# Designing a nanobody against a Propionivibrio lysozyme

The target is a lysozyme from Propionivibrio, possibly a single domain of it: MLLARDLEPLEIYLSAVFPDLTQNEFDALASFCFNVGLRAFETSTMFRMLKAGDKTGAANEFGRWIHGGGKELPGLVRRRADERDLFLGR

The starting binder is a nanobody, numbered sequentially along its chain: QVQLQESGGGLVQAGGSLRLSCAGSGRSISTLIMAWFRQAPGKEREFVSSISGGNGSTVYRDSVKGRFTIARDNAANAVYLQMNSLKPEDTAVYYCAAQDRRTFKLYWGQGTQVTVSS

This is the structural model for those sequences.
């Protein structure tokens, strides 16, 4: 599904801002940024942790991004878990 | 290997417009992800806009959305940034960047200065 949306424009952004990401970390962040938007990502605790080199802390932040319309959405819970697992190489 | 050369920068009054060009040489840019970044004095280089090599999908930094337009011209082997409604905070050196998606390798131009005066 995400491949049909073309994540390419976000890839150059992530490569320039975080040059030391592994492929798995990169792919997870591209999926996340596409879903939540660039502004939300740049103002997030996850972003600050990544800038500080705290990849473990950043990975733990995925699970916080599960709400839509004020409610937890099961689809987002699953998506964030998948993104966190990808980020961690699982 | 691709070389990138920016042009079109200059001094412009607030509210004005500029069109930046980025010419590619050494290889076709048609399959590359192309982007514009900018760096103001004393600040980190920041993303402005990008365009895919595939379907032409674009992303914009929120602060420029609606004012700036990125466009690709594969026949000219170039990308452009049309900048409208310029503000003093848009003052920066603007850099063209390209990424080969297969290798993740980044290529950078030398930059072109944009100065927006009030």

Every structure and binding effect here is computed, and none has been measured.

## CDR3 and its neighbors along the target helix

Step 1 makes S57→G and L106→Y in the starting design, our first incumbent. In the binder's CDR2, S57 rests against target P9, while L106 in CDR3 lies across target I12, S15 and A16. With this pair, predicted association is strongly disfavored relative to the incumbent. No reliable complex emerges. Tyrosine may be too bulky against the helix, or glycine may loosen CDR2.

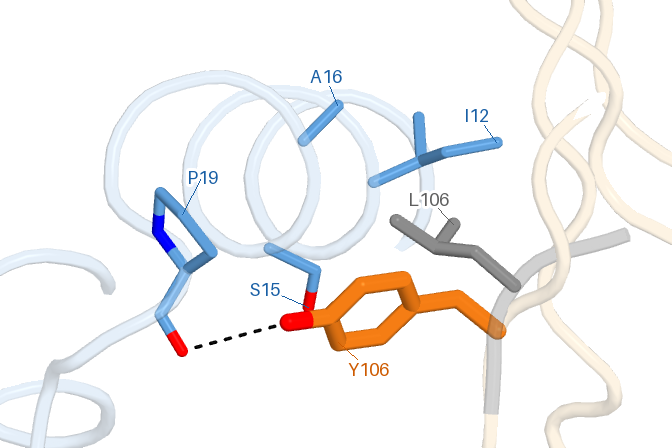
L106→Y beside target I12, S15 and A16, with the old side chain gray, the new one orange and target residues blue. Each close-up shows one of several predicted models, with close polar atoms joined by dashes; the description keeps to bonds found in a majority of the models.

Step 2 pairs A98→I with L106→F, changing an alanine that grazes target I12 and the same helix-facing leucine. It seems that the pair is very unfavorable to predicted binding. The model again cannot place the binder with confidence. Both substitutions add bulk near target I12, so crowding is plausible.

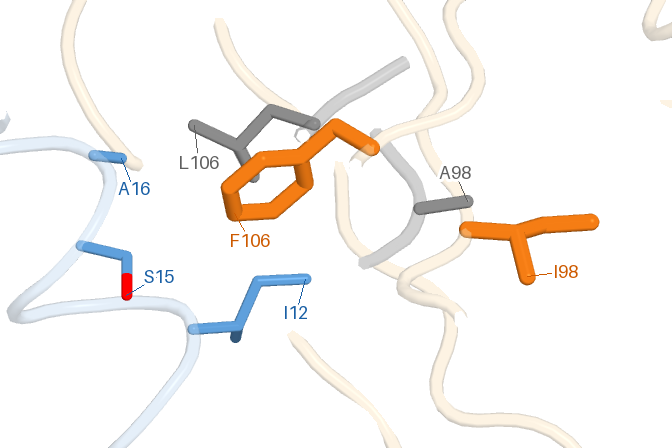
L106→F and A98→I near target I12, S15 and A16.

Step 3 tries I33→A and S57→A. Binder I33, in CDR1, leans on target E8 and I12, and S57 meets target P9. As I read the prediction, this is a gain for binding, and it becomes the incumbent. A33 keeps I12 but releases E8, A57 only brushes P9, and binder S52 gains a hydrogen bond to E8. Removing a greasy group beside that carboxylate may free it for a polar partner, though neither substitution is tested alone.

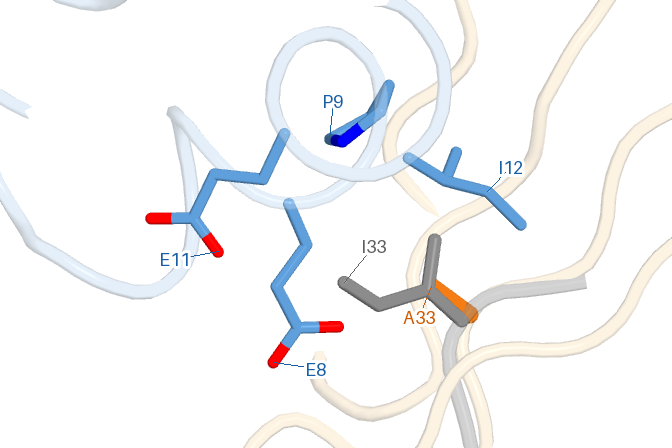
I33→A beside target E8, P9, E11 and I12.

Step 4 combines A57→Q, at the light contact with target P9, and L106→F, over target I12, S15 and A16. Relative to the incumbent, this makes a much poorer predicted binder, with no dependable docking. Every design with an aromatic residue at 106 has now behaved this way despite different partners, suggesting that a rigid ring fits poorly here.

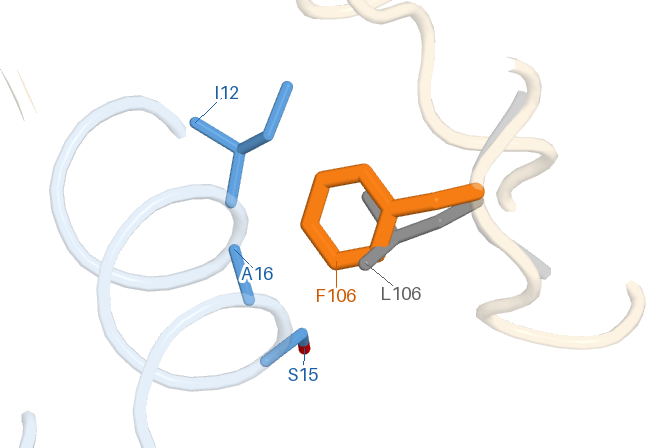
L106→F against target I12, S15 and A16.

Step 5 makes A97→M and Q99→L in CDR3. Binder A97 just reaches target I12, while Q99 lies against it and hydrogen-bonds to its backbone and to target S15. Modelled association is heavily disfavored compared with the incumbent, and the binder's placement is uncertain. Leucine cannot make glutamine's side-chain hydrogen bonds, a likely cost, though methionine may contribute.

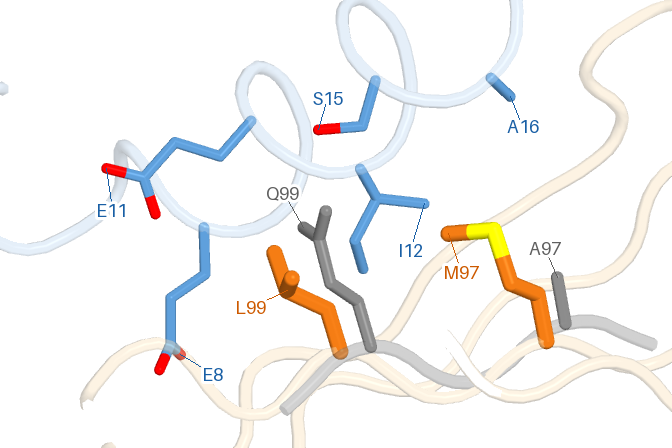
Q99→L and A97→M near target I12, S15 and A16.

## The surface around target E8, P9 and I12

Step 6 tries M34→R and S50→V. Binder M34 skims target I12, and S50 sits against target P9, hydrogen-bonding to its backbone. In the model, these changes appear highly unfavorable to binding. V50 touches P9 and I12 without that bond, R34 finds no stable partner, and binder N55 loses a hydrogen bond to target D6. The missing hydroxyl may matter, but position 34 usually points into a nanobody's core, where arginine would be disruptive.

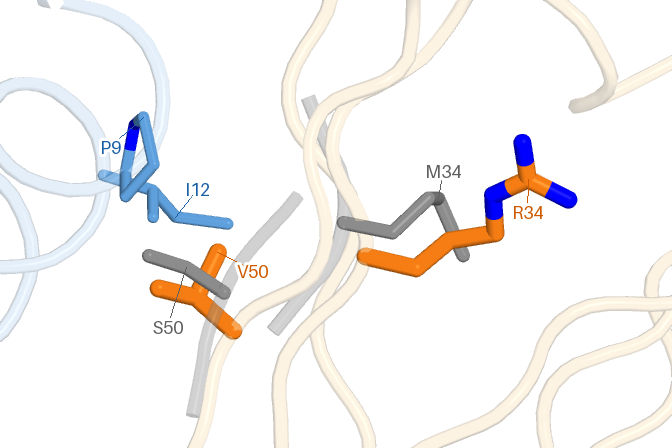
S50→V and M34→R near target P9 and I12.

Step 7 makes S52→D and G53→A. Both binder residues hydrogen-bond to target E8, G53 through its backbone, and S52 also touches target P9. I read this as a large predicted loss against the incumbent. D52 puts a negative charge beside E8, and A53 loses the backbone bond. Repulsion between carboxylates is a likely contributor.

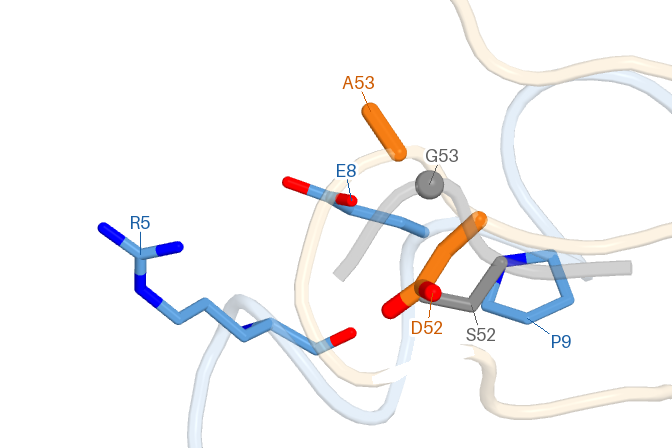
S52→D and G53→A beside target R5, E8 and P9.

Step 8 introduces A97→L and T103→S. Binder A97 has only a glancing contact with target I12, and T103 has no lasting contact. The result is predicted to bind better than the incumbent and replaces it. L97 settles against I12, which binder L106 now leaves; binder F37 reaches target V17, and S52 bonds to the backbone of target R5. Since S103 stays off the target, leucine filling a hydrophobic gap is the likelier explanation, though it is not isolated.

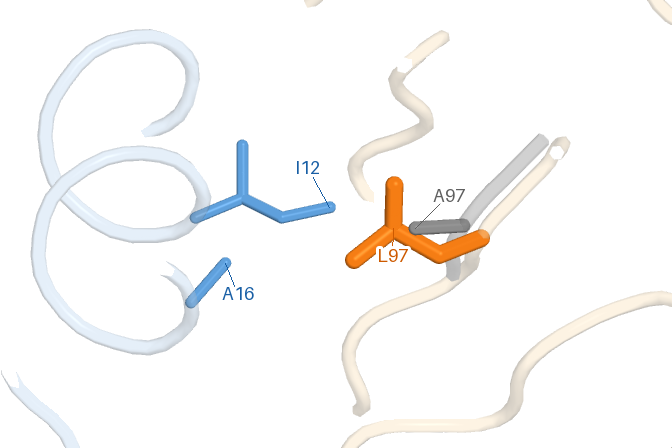
A97→L beside target I12 and A16.

Step 9 pairs M34→F with S52→I. Binder M34 grazes target I12, while S52 touches target P9 and hydrogen-bonds to target R5 and E8. Computed association falls far below the incumbent's. F34 adds no contact, and I52 meets E8 and P9 without either bond. Binder G53 and N55 also lose their bonds to target E8 and D6, so a branched hydrophobe may upset this polar network.

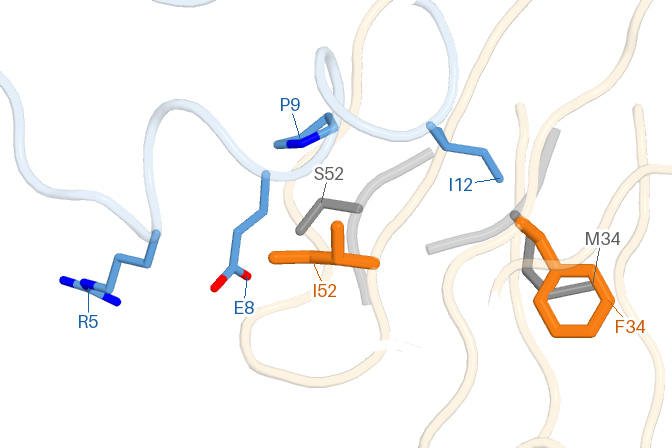
S52→I and M34→F near target R5, E8, P9 and I12.

Step 10 makes G53→S and V59→L. The backbone of binder G53 bonds to target E8, and V59 covers target P9 and L10. This pair seems favorable to predicted binding, and both substitutions enter the incumbent. S53 keeps the backbone bond and adds a side-chain bond to E8, while L59 extends to target L38. Together these presumably outweigh the hydrogen bonds lost from binder S52 to target R5 and E8, and from Q99 to target I12.

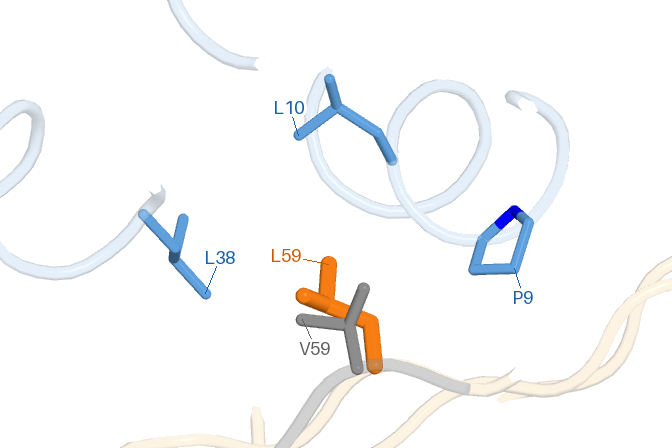
V59→L beside target P9, L10 and L38.

Step 11 tries S52→D with L59→V. In the incumbent, S52 bonds to target D6 and lies against E8 and P9, while L59 spans target P9, L10 and L38. To my eye, the prediction is a loss for binding. D52 touches target R5 but gives up the D6 bond and again sits near E8's like charge, and V59 falls short of L38. Either could explain the decline.

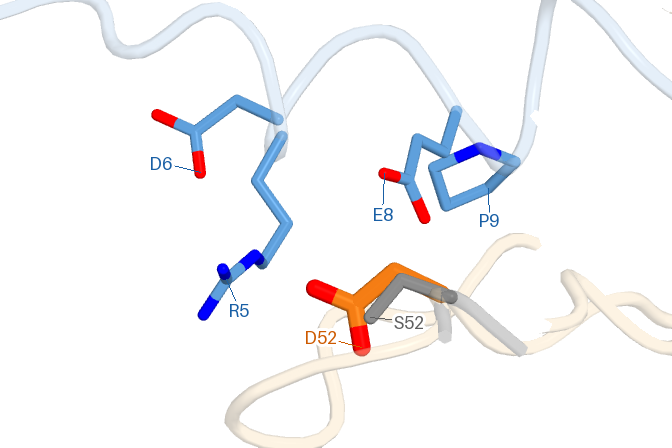
S52→D among target R5, D6, E8 and P9.

## CDR2 and CDR3 on either side of target I12

Step 12 combines G54→S with Q99→Y. Binder G54 brushes target D6 and E8, while Q99 touches target I12 and bonds to S15. Compared with the incumbent, this is expected to be a poorer binder. Y99 lies across target E11, I12 and S15 without the hydrogen bond, and binder R101 loses its salt bridge to E8. The ring may be trading specific polar interactions for less useful surface contact.

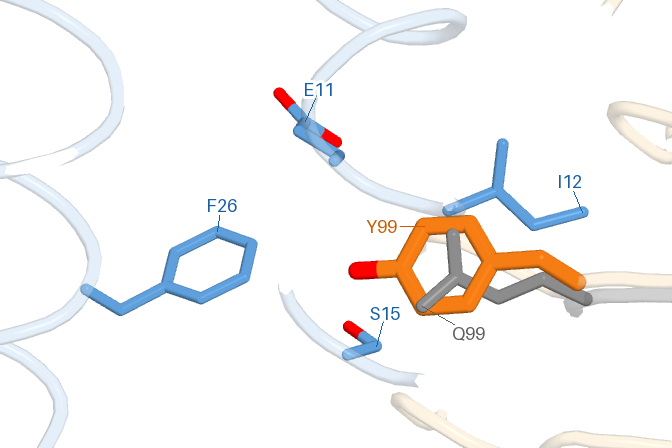
Q99→Y beside target E11, I12, S15 and F26.

Step 13 makes L59→V and Q99→M, changing the binder's reach to target L38 and its hydrogen bond to target S15. Predicted association is disfavored relative to the incumbent. V59 keeps only P9 and L10, and M99 touches target E11 and I12 but leaves S15. Every replacement of Q99 has come in a weaker predicted binder, which suggests that its amide matters, although each had a partner substitution.

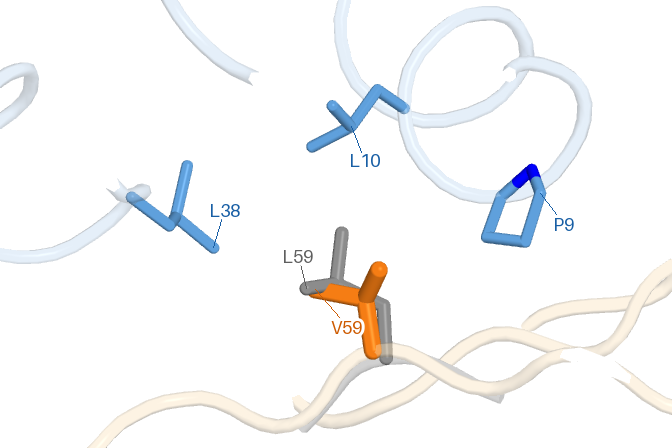
L59→V near target P9, L10 and L38.

Step 14 tries S53→R and F104→W. Binder S53 hydrogen-bonds to target E8, and F104 rests against target E11 and F26. The pair appears inconsequential for predicted binding, so the incumbent stays. R53 keeps the backbone bond and forms a salt bridge with E8, but approaches positively charged target R5; W104 retains only F26. Gains and costs may simply cancel.

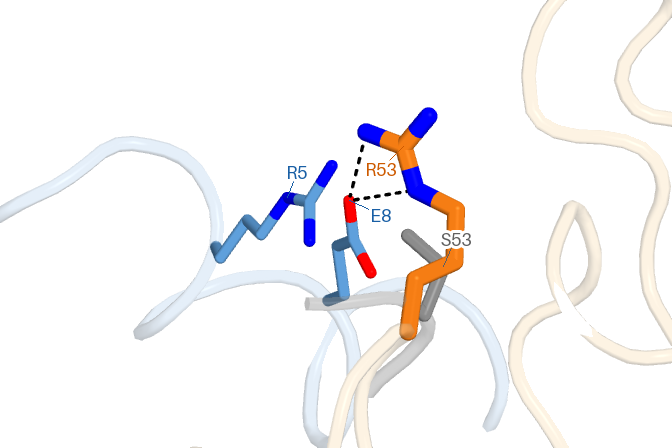
S53→R between target R5 and E8.

Step 15 makes T58→N and L97→H. Binder T58 skims target P9, and L97 sits against target I12. I take this as a major loss in modelled binding. N58 still only skims P9, but H97 shifts to target A16. Binder A35 loses I12, Q99 swaps its S15 bond for one to the I12 backbone, and R101 loses its E8 salt bridge. A polar ring probably suits this hydrophobic spot poorly.

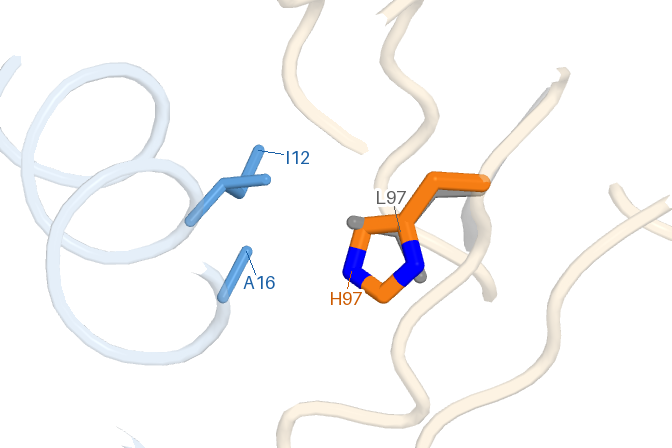
L97→H beside target I12 and A16.

## CDR2 around target D6 and P9

Step 16 pairs G54→S with A57→K. Binder G54 lightly meets target D6 and E8, and A57 now rests against D6. The model makes this an equivalent binder, and the incumbent is retained. S54 stays marginal, while K57 touches D6 and P9 without forming a salt bridge. These positions seem fairly tolerant, which also points toward Q99→Y as the main cost in step 12.

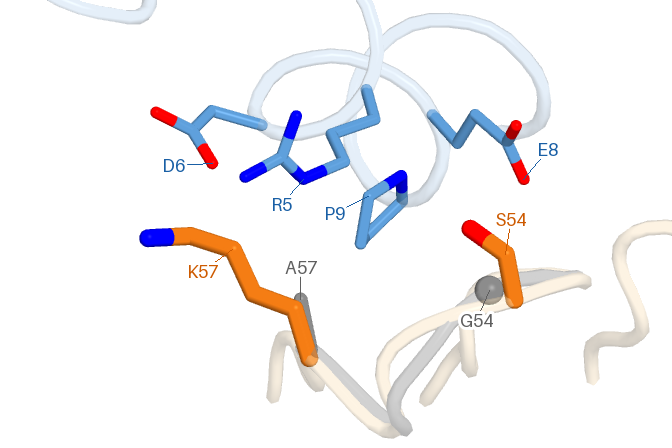
A57→K and G54→S near target R5, D6, E8 and P9.

Step 17 introduces I51→V and L59→Y. Binder I51 grazes target P9, and L59 contacts target P9, L10 and L38. Predicted association is much less favorable than the incumbent's. V51 drifts out of contact, and Y59, despite its size, misses L38. Shape may matter more than bulk at 59, though shrinking the usually buried I51 could also unsettle the loop.

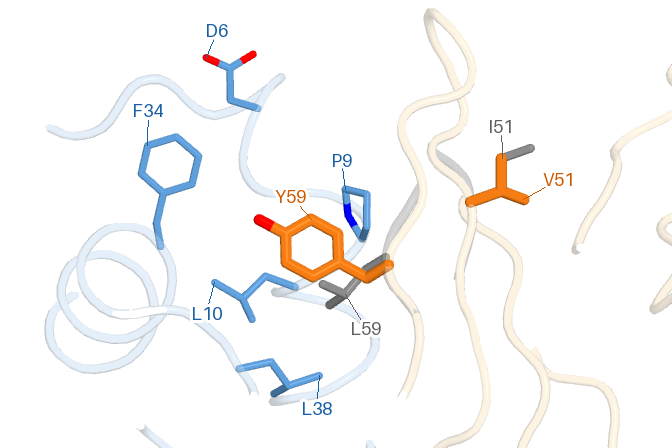
L59→Y and I51→V near target P9, L10 and L38.

Step 18 makes S52→G and L97→H. Binder S52 bonds to target D6 and touches E8 and P9, while L97 contacts target I12. This combination looks very unfavorable to computed binding. G52 loses the bond and nearly all contact. H97 keeps I12 this time, but binder Q99 again loses its S15 bond, L59 leaves target L38, and D62 loses a salt bridge to target R39. Histidine may disturb the fit even while touching I12, and glycine may add slack.

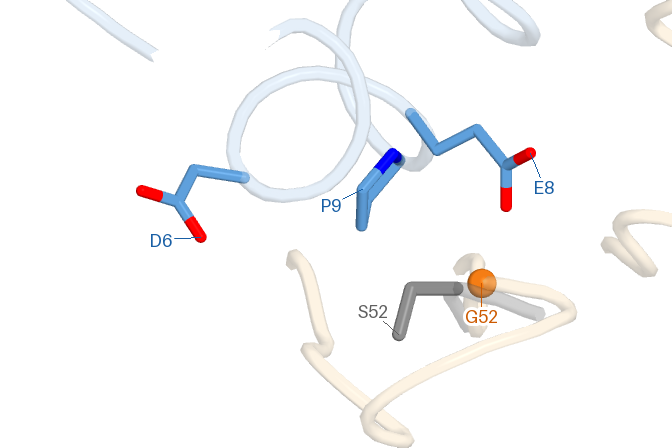
S52→G beside target D6, E8 and P9.

Step 19 tries S52→R, at the hydrogen bond to target D6, and L106→K, against target S15 and A16. My reading is a predicted loss for binding against the incumbent. R52 forms a salt bridge with D6 but comes close to target R5's like charge. K106 keeps only A16, and binder F37 and W108 lose target V17 and A16, respectively. The new bridge apparently cannot offset the repulsion and lost hydrophobic contact.

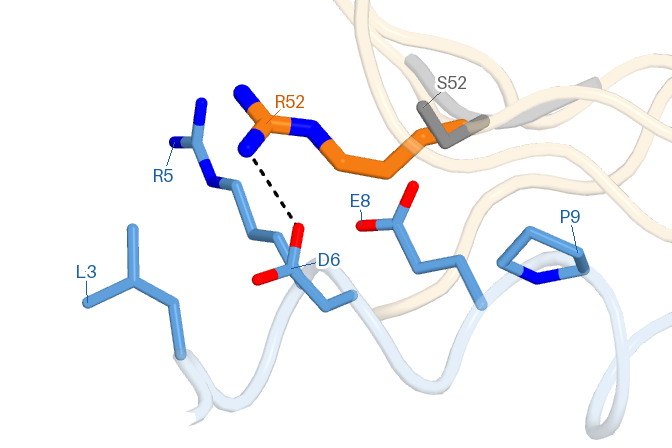
S52→R among target R5, D6, E8 and P9.

## The whole interface

The best design is the incumbent from step 10, carrying I33→A, G53→S, S57→A, V59→L, A97→L and T103→S. It is predicted to bind far better than the start, with a confidently modelled interface.

Its sequence is: QVQLQESGGGLVQAGGSLRLSCAGSGRSISTLAMAWFRQAPGKEREFVSSISSGNGATLYRDSVKGRFTIARDNAANAVYLQMNSLKPEDTAVYYCLAQDRRSFKLYWGQGTQVTVSS

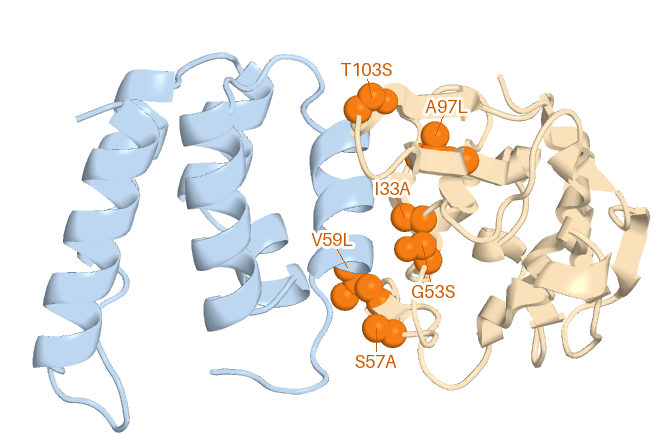
The final complex, with the target pale blue, the binder pale orange and side chains that differ from the start as orange spheres.

The predictions favor close-fitting hydrophobic cover for the target helix, with the caveat that every substitution was tested in a pair. Target I12 is surrounded by binder A33, A35, L97 and Q99, while target A16 meets binder F37, L106 and W108. Leucine at binder 59 joins F47 in reaching target L38.

Around this center, the predictions favor polar side chains: serines at binder 50, 52 and 53 for the target's P9 backbone, D6 and E8, and glutamine at 99 for target S15. Salt bridges join binder R101 to target E8 and E11, binder E44 to target K51, binder R61 to target E42, and binder D62 to target R39, though these binder positions were never varied.

The modelled results argue against aromatic rings at binder 59 and 106, histidine at 97, and replacing Q99 or S52, especially with an acid beside target E8. Positions 54 and 57 appear more forgiving, and added positive charge near target R5 brings no predicted gain, even when it forms a salt bridge.